User: The target is the HPt domain-containing protein from [Limnothrix rosea] IAM M-220.

Target sequence: MNLVDFEKLDKLCGGDDKFCQEVFTTFVKVIPTYFNCLQMSLLEENSEDVLVISCQLRASAKRCCVDEVVKQCLILEKQIEANDLKGARETLERIREVLRRIQDEYPPNVSFLLS

Starting nanobody, numbered sequentially along the chain: QVQLVESGGGLVQVGGSLRLSCVVSGSRYPYGIIGWYRQAPGKRREMVADIELFPISFYAGSVKGRFTISRDNAKKTSYLQMNNVKPEDTGVYYCRLDGDGGYWGQGTQVTVSS

A model of the two together, with the target as the first chain:
């Protein structure tokens, strides 16, 4: 199963390939910023900031049709709301792994949709 | 709950400028993607611009270079600066906050006249 549902992404962009490339490429570029903010918030046990940053990442991933990131962010948010910090740390590591695979497969300086 | 209220619409001459505002109220703002959409009579609602928490913004091709989206998280407000407006910019402009199912404002009318 591919990490990115490009068929769904193309439909959501209304067939505007240039826009789709811009949105997805930008998402890949900002992955380190989203993850670093999320990681720091969890290390500080700032539950409110974890929820805020996770919600932002989830919205961006949903637009880019990266369903696994959306799923993991939802799990993380529920764990934080339940004060399950051990589970949250494990979920954060899964998020890191998925984001790293995305960066490796889709470097931001390479076109992915029109090839 | 979450409410989005657009303002700043009205009549503007071709080549003129207009600034739209979207104020978000409720328990969970300003966190998400804030977007501006428009709908001309007889047409489908289309994306104009949106902006993420980090000031990363995207524009429809038809408005690039003329419109600028911004957000002020302290004021829980998004702005759409419309410059060099054209007749095809006429329509109802809607603010959206992305979430599960999304939240929409009621819209503000923009009419471009010669």

Reply: All structures and binding effects discussed here are computed predictions, and none is a measurement.

User: The first round changes the binder's Phe58 to Ser and Tyr59 to Val. Would this variant bind less well than the starting design?

Reply: Yes, far less well, the predictions say. Phe58, in the CDR2 loop, lies against the target's Phe19, Glu22, Val23, Thr26 and Arg63, while Tyr59 only grazes Phe19. The variant has no reliable docked structure. Losing the broad Phe58 ring is the likelier cause, though the substitutions are not separated.

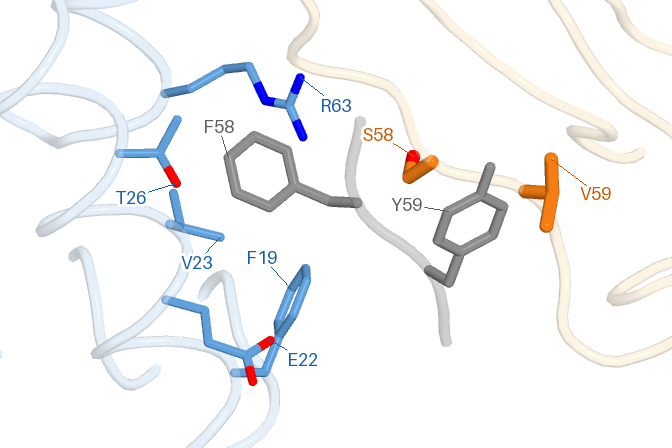
Phe58 to Ser and Tyr59 to Val near target Phe19, Val23 and Arg63, with old side chains gray, new ones orange and target residues blue. Throughout, dashed lines are the polar contacts of just the one model drawn; the text follows the consensus of the predictions, so the two can differ.

User: Say whether Tyr31 to Asp hurts or helps binding.

Reply: It is predicted to hurt. Tyr31, in CDR1, rests on the target's Val52, and with Asp the binder's position becomes uncertain. A short, charged side chain is probably a poor cover for that nonpolar surface.

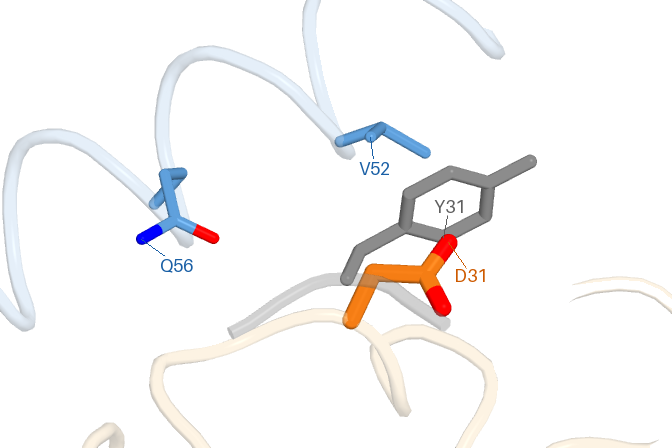
Tyr31 to Asp beside target Val52 and Gln56.

User: Does Ile33 to Tyr reduce the binder's hold on the target?

Reply: Yes, the predicted hold is reduced. Ile33, also in CDR1, fits against the target's Ala59 and Arg63. The Tyr variant cannot be placed with confidence, perhaps because the ring is too bulky for that space.

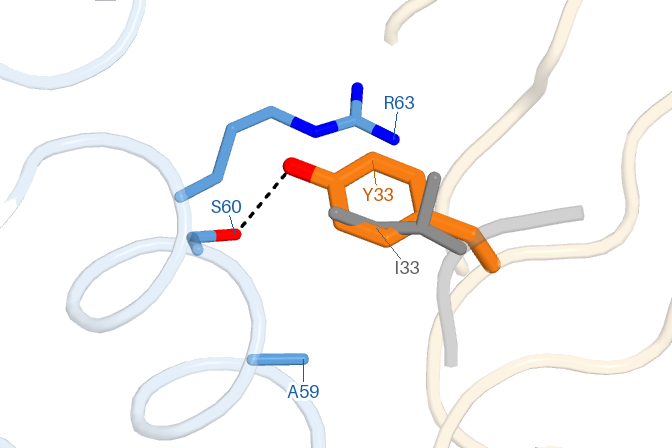
Ile33 to Tyr beside target Ala59, Ser60 and Arg63.

User: Would a variant with Gly32 to Arg and Asp100 to Trp bind less well than the best design so far?

Reply: Yes, by a wide margin in the modelling, and no dependable complex emerges. Gly32 brushes the target's Gln56, and Asp100 in CDR3 forms a salt bridge with its Arg58. Trp cannot keep that charge pair, and Arg may crowd the spot where glycine sits. Either could be responsible.

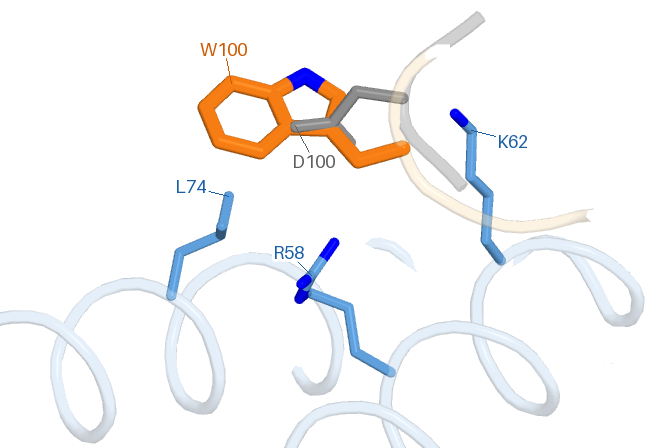
Asp100 to Trp, overlaid on the earlier design's pose, near target Arg58, Lys62 and Leu74.

User: Say whether Leu53 to Met with Phe58 to Asn hurts or helps.

Reply: The pair is expected to hurt badly, leaving the docking unresolved. Leu53 in CDR2 leans on the target's Gln56, and Met is a fairly similar side chain. Small, polar Asn is the greater departure, and probably cannot cover the patch around the target's Phe19 and Val23 as Phe58 does.

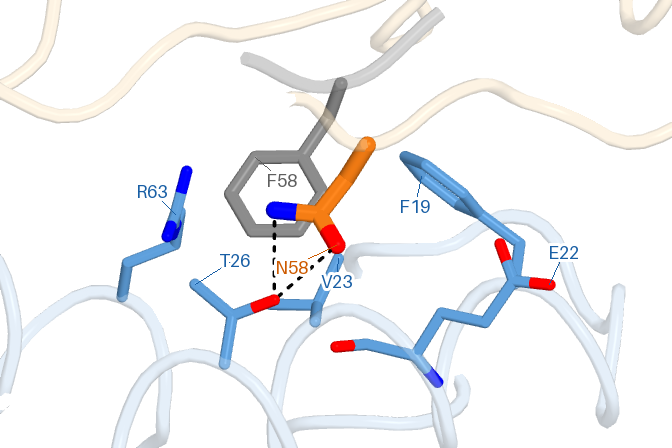
Phe58 to Asn facing target Phe19, Glu22, Val23, Thr26 and Arg63.

User: Do Tyr31 to Leu and Phe54 to Tyr together loosen the binder's hold?

Reply: Yes, the computed hold is much weaker, with no trustworthy arrangement of the chains. Leu removes the ring that meets the target's Val52. Phe54 in CDR2 nestles against the target's Thr33, Tyr34 and Cys37, where an added hydroxyl may lack room or a partner. Both changes look mild, and their effects cannot be told apart.

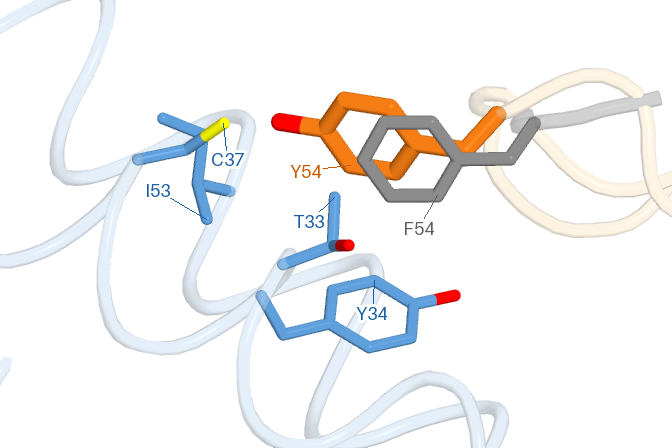
Phe54 to Tyr among target Thr33, Tyr34, Cys37 and Ile53.

User: Would Asp50 to Ser with Ile56 to Lys bind less well than the best design so far?

Reply: Yes, predicted binding is weaker, and the variant's placement is unclear. In CDR2, Asp50 makes a salt bridge with the target's Arg63, and Ile56 covers its Thr26 and Val30. Ser gives up the charge pair while Lys brings charge to a largely nonpolar contact, so both may contribute.

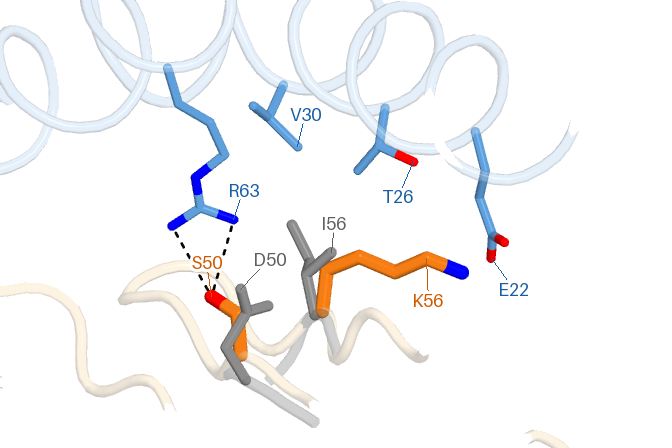
Asp50 to Ser and Ile56 to Lys near target Glu22, Thr26, Val30 and Arg63.

User: Say whether Ile33 to Ser hurts or helps.

Reply: It hurts greatly in the predictions, and no convincing complex forms. Ser probably leaves a gap where Ile meets the target's Ala59 and Arg63. Since the larger Tyr also does worse, this position seems to need a medium-sized nonpolar side chain.

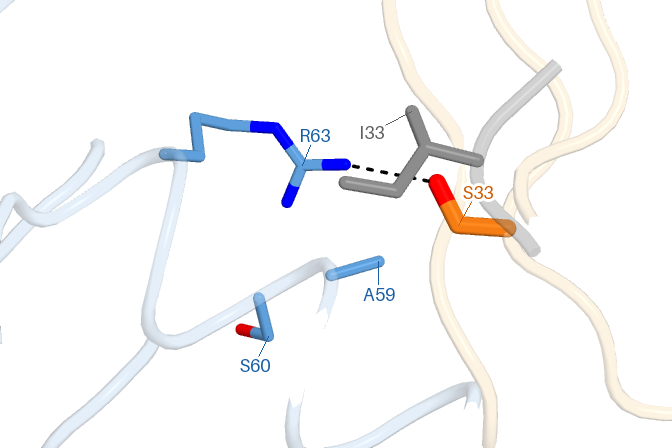
Ile33 to Ser beside target Ala59, Ser60 and Arg63.

User: Does Pro55 to Asp reduce the binder's hold?

Reply: No, the predicted hold becomes firmer, making this the best design so far. Neither Pro nor Asp at this CDR2 position touches the target consistently, but the binder's Leu53 gains a contact with the target's Ile53. Removing proline's backbone constraint may let the loop settle differently. Asp55 carries forward.

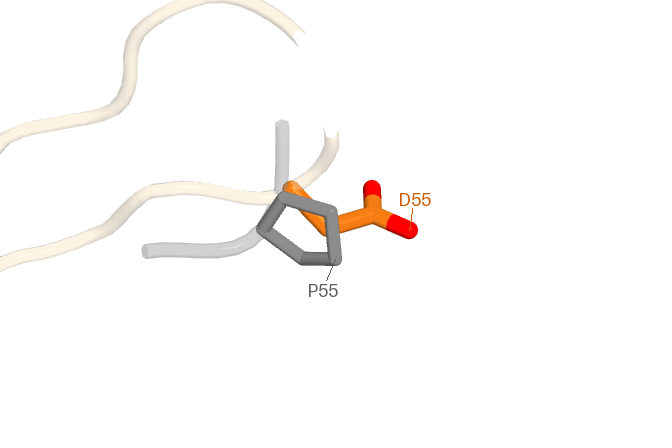
Pro55 to Asp, with no target residue close enough to show.

User: Would adding Phe54 to Pro and Ile56 to Thr make that design bind less well?

Reply: Yes, it is modelled to bind far less well, without a settled position on the target. Pro removes the ring lying on the target's Thr33, Tyr34 and Cys37, and may bend the loop. Thr is smaller and more polar than Ile56, which now rests on the target's Val30. Either loss could matter.

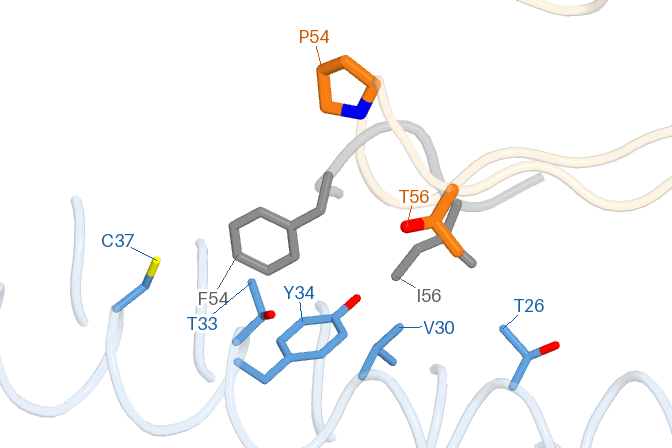
Phe54 to Pro and Ile56 to Thr, overlaid on the earlier design's pose, near target Val30, Thr33, Tyr34 and Cys37.

User: Say whether Pro30 to Asp with Leu53 to Met hurts or helps.

Reply: The pair is predicted to help, and both substitutions join the best design so far. In CDR1, Asp30 keeps proline's contact with the target's Val52 and its backbone hydrogen bond to Gln56. Met53 keeps leucine's contacts with the target's Ile53 and Gln56, including a backbone hydrogen bond, and also reaches Tyr34.

The longer, flexible Met may fill this spot better, although Asp30 could share the credit. The result also suggests that Asn58 was the problem when it accompanied Met53 earlier.

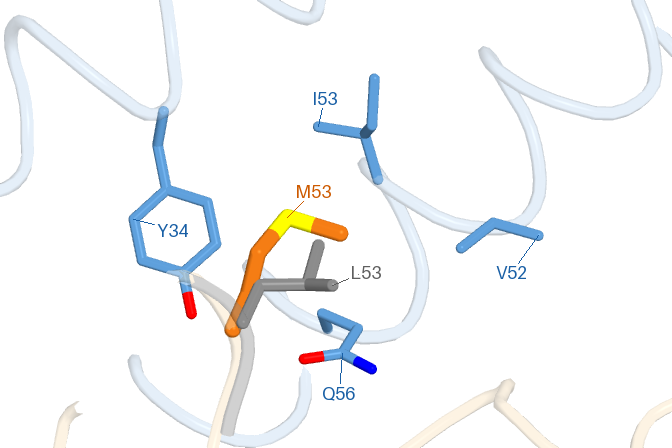
Leu53 to Met beside target Tyr34, Val52, Ile53 and Gln56.

User: Do Ile56 to Trp and Phe58 to Ala reduce the binder's hold?

Reply: Yes, the expected hold is greatly reduced. Trp56 extends beyond the target's Val30 to Thr26 and Lys29, but Ala58 keeps only Glu22 and Val23, losing Phe19, Thr26 and Arg63.

The changes spread. The binder's Ile33 gains packing against the target's Ser60 and Arg63, and Asp50 against Arg63. However, Glu52 loses its salt bridge to the target's Arg63, Gly32 its backbone hydrogen bond to Gln56, and Met53 its contact with Ile53. Extra bulk at position 56 apparently cannot replace the ring at 58.

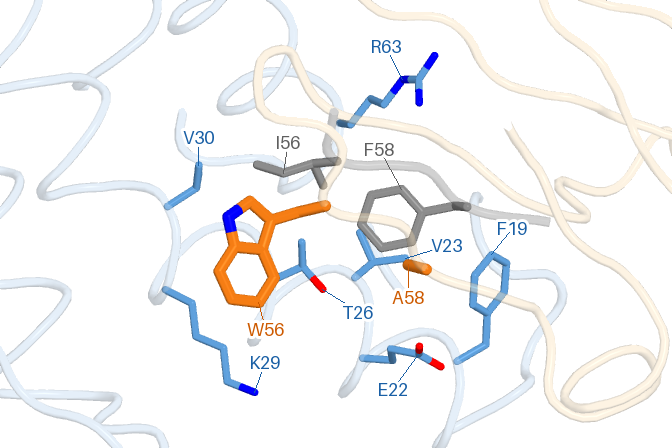
Ile56 to Trp and Phe58 to Ala near target Phe19, Val23, Thr26, Lys29, Val30 and Arg63.

User: Would Ile33 to Thr with Phe58 to Tyr bind less well than the best design so far?

Reply: Yes, much less well by prediction, and the binding geometry is uncertain. Thr offers less nonpolar surface than Ile to the target's Ala59. Tyr keeps the ring at 58 but adds a hydroxyl to the patch between the target's Phe19 and Arg63. Position 33 is sensitive on its own, so Tyr58 need not be at fault.

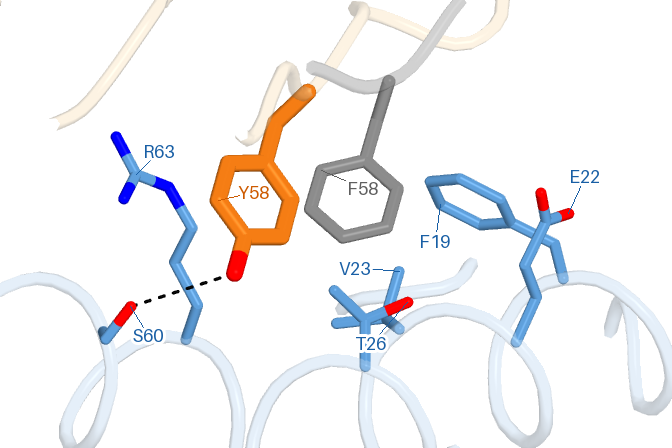
Phe58 to Tyr near target Phe19, Val23, Thr26, Ser60 and Arg63.

User: Say whether Phe54 to Pro with Ile56 to Gln hurts or helps.

Reply: It hurts severely in the modelling, which yields no credible complex. The ring against the target's Thr33, Tyr34 and Cys37 goes again, and polar Gln replaces Ile at its Val30. Both Pro54 variants fare poorly, but both also make position 56 polar, so the cause stays open.

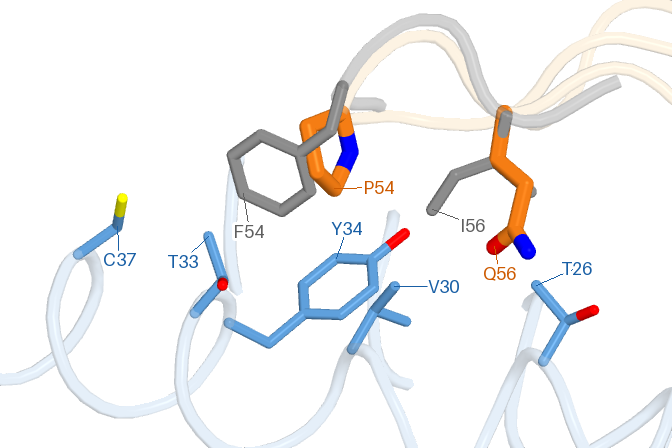
Phe54 to Pro and Ile56 to Gln, overlaid on the earlier design's pose, near target Val30, Thr33, Tyr34 and Cys37.

User: Do Ile33 to Tyr and Phe58 to Ser weaken the binder's hold?

Reply: Yes, the predicted hold drops sharply, and the binder cannot be positioned reliably. Tyr33, facing the target's Ala59, was already unfavorable alone in the starting design. Stripping away the ring that spans the target's Phe19, Val23 and Arg63 plausibly deepens the loss.

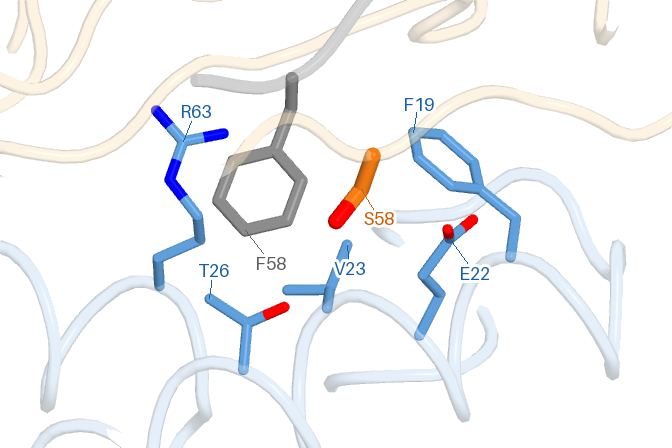
Phe58 to Ser facing target Phe19, Glu22, Val23, Thr26 and Arg63.

User: Would Tyr29 to Phe with Gly99 to Leu bind less well than the best design so far?

Reply: No, it is predicted to bind better, and both substitutions are kept. Neither position 29 in CDR1 nor 99 in CDR3 contacts the target steadily, before or after. An effect on loop shape is possible, but the contacts do not explain the gain.

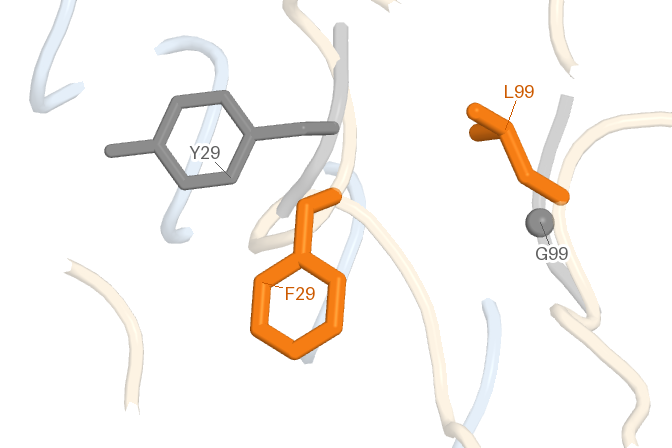
Tyr29 to Phe and Gly99 to Leu, with no target residue close enough to show.

User: Which design is best overall?

Reply: That one, which combines Tyr29 to Phe, Pro30 to Asp, Leu53 to Met, Pro55 to Asp and Gly99 to Leu. It is predicted to bind far better than the starting design, with a confidently modelled interface.

Its sequence is: QVQLVESGGGLVQVGGSLRLSCVVSGSRFDYGIIGWYRQAPGKRREMVADIEMFDISFYAGSVKGRFTISRDNAKKTSYLQMNNVKPEDTGVYYCRLDLDGGYWGQGTQVTVSS

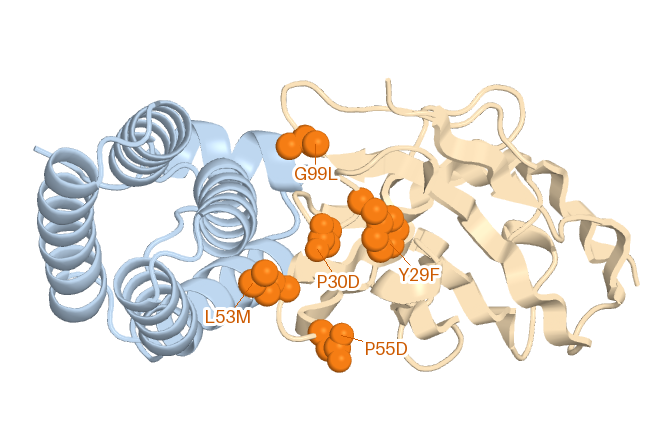
The whole final complex, with the target pale blue, the binder pale orange and side chains that differ from the start as orange spheres.

User: What does this target want from a binder?

Reply: The predictions favor nonpolar side chains fitted to its helices. Single substitutions support Ile33 against the target's Ala59, and Tyr31 against its Val52. In the final design, Tyr31 also meets the target's Leu51 and Cys55 and hydrogen-bonds to Glu48. Paired substitutions point to Phe58 over the target's Phe19 and Val23, Phe54 at Thr33, Tyr34 and Cys37, Ile56 at Val30, and flexible Met53 at Tyr34 and Ile53.

The favored design also matches the target's charges: Asp50 and Glu52 pair with its Arg63, Asp100 with Arg58, and Lys64 with Glu22. Binder backbone at positions 30, 32 and 53 hydrogen-bonds to the target's Gln56.

The predictions argue against shrinking the aromatic contacts, making position 56 polar, putting a much smaller or bulkier side chain at 33, or removing the acids that meet the arginines. They favor keeping that core while adjusting the loops around it, as at positions 29, 30, 55 and 99.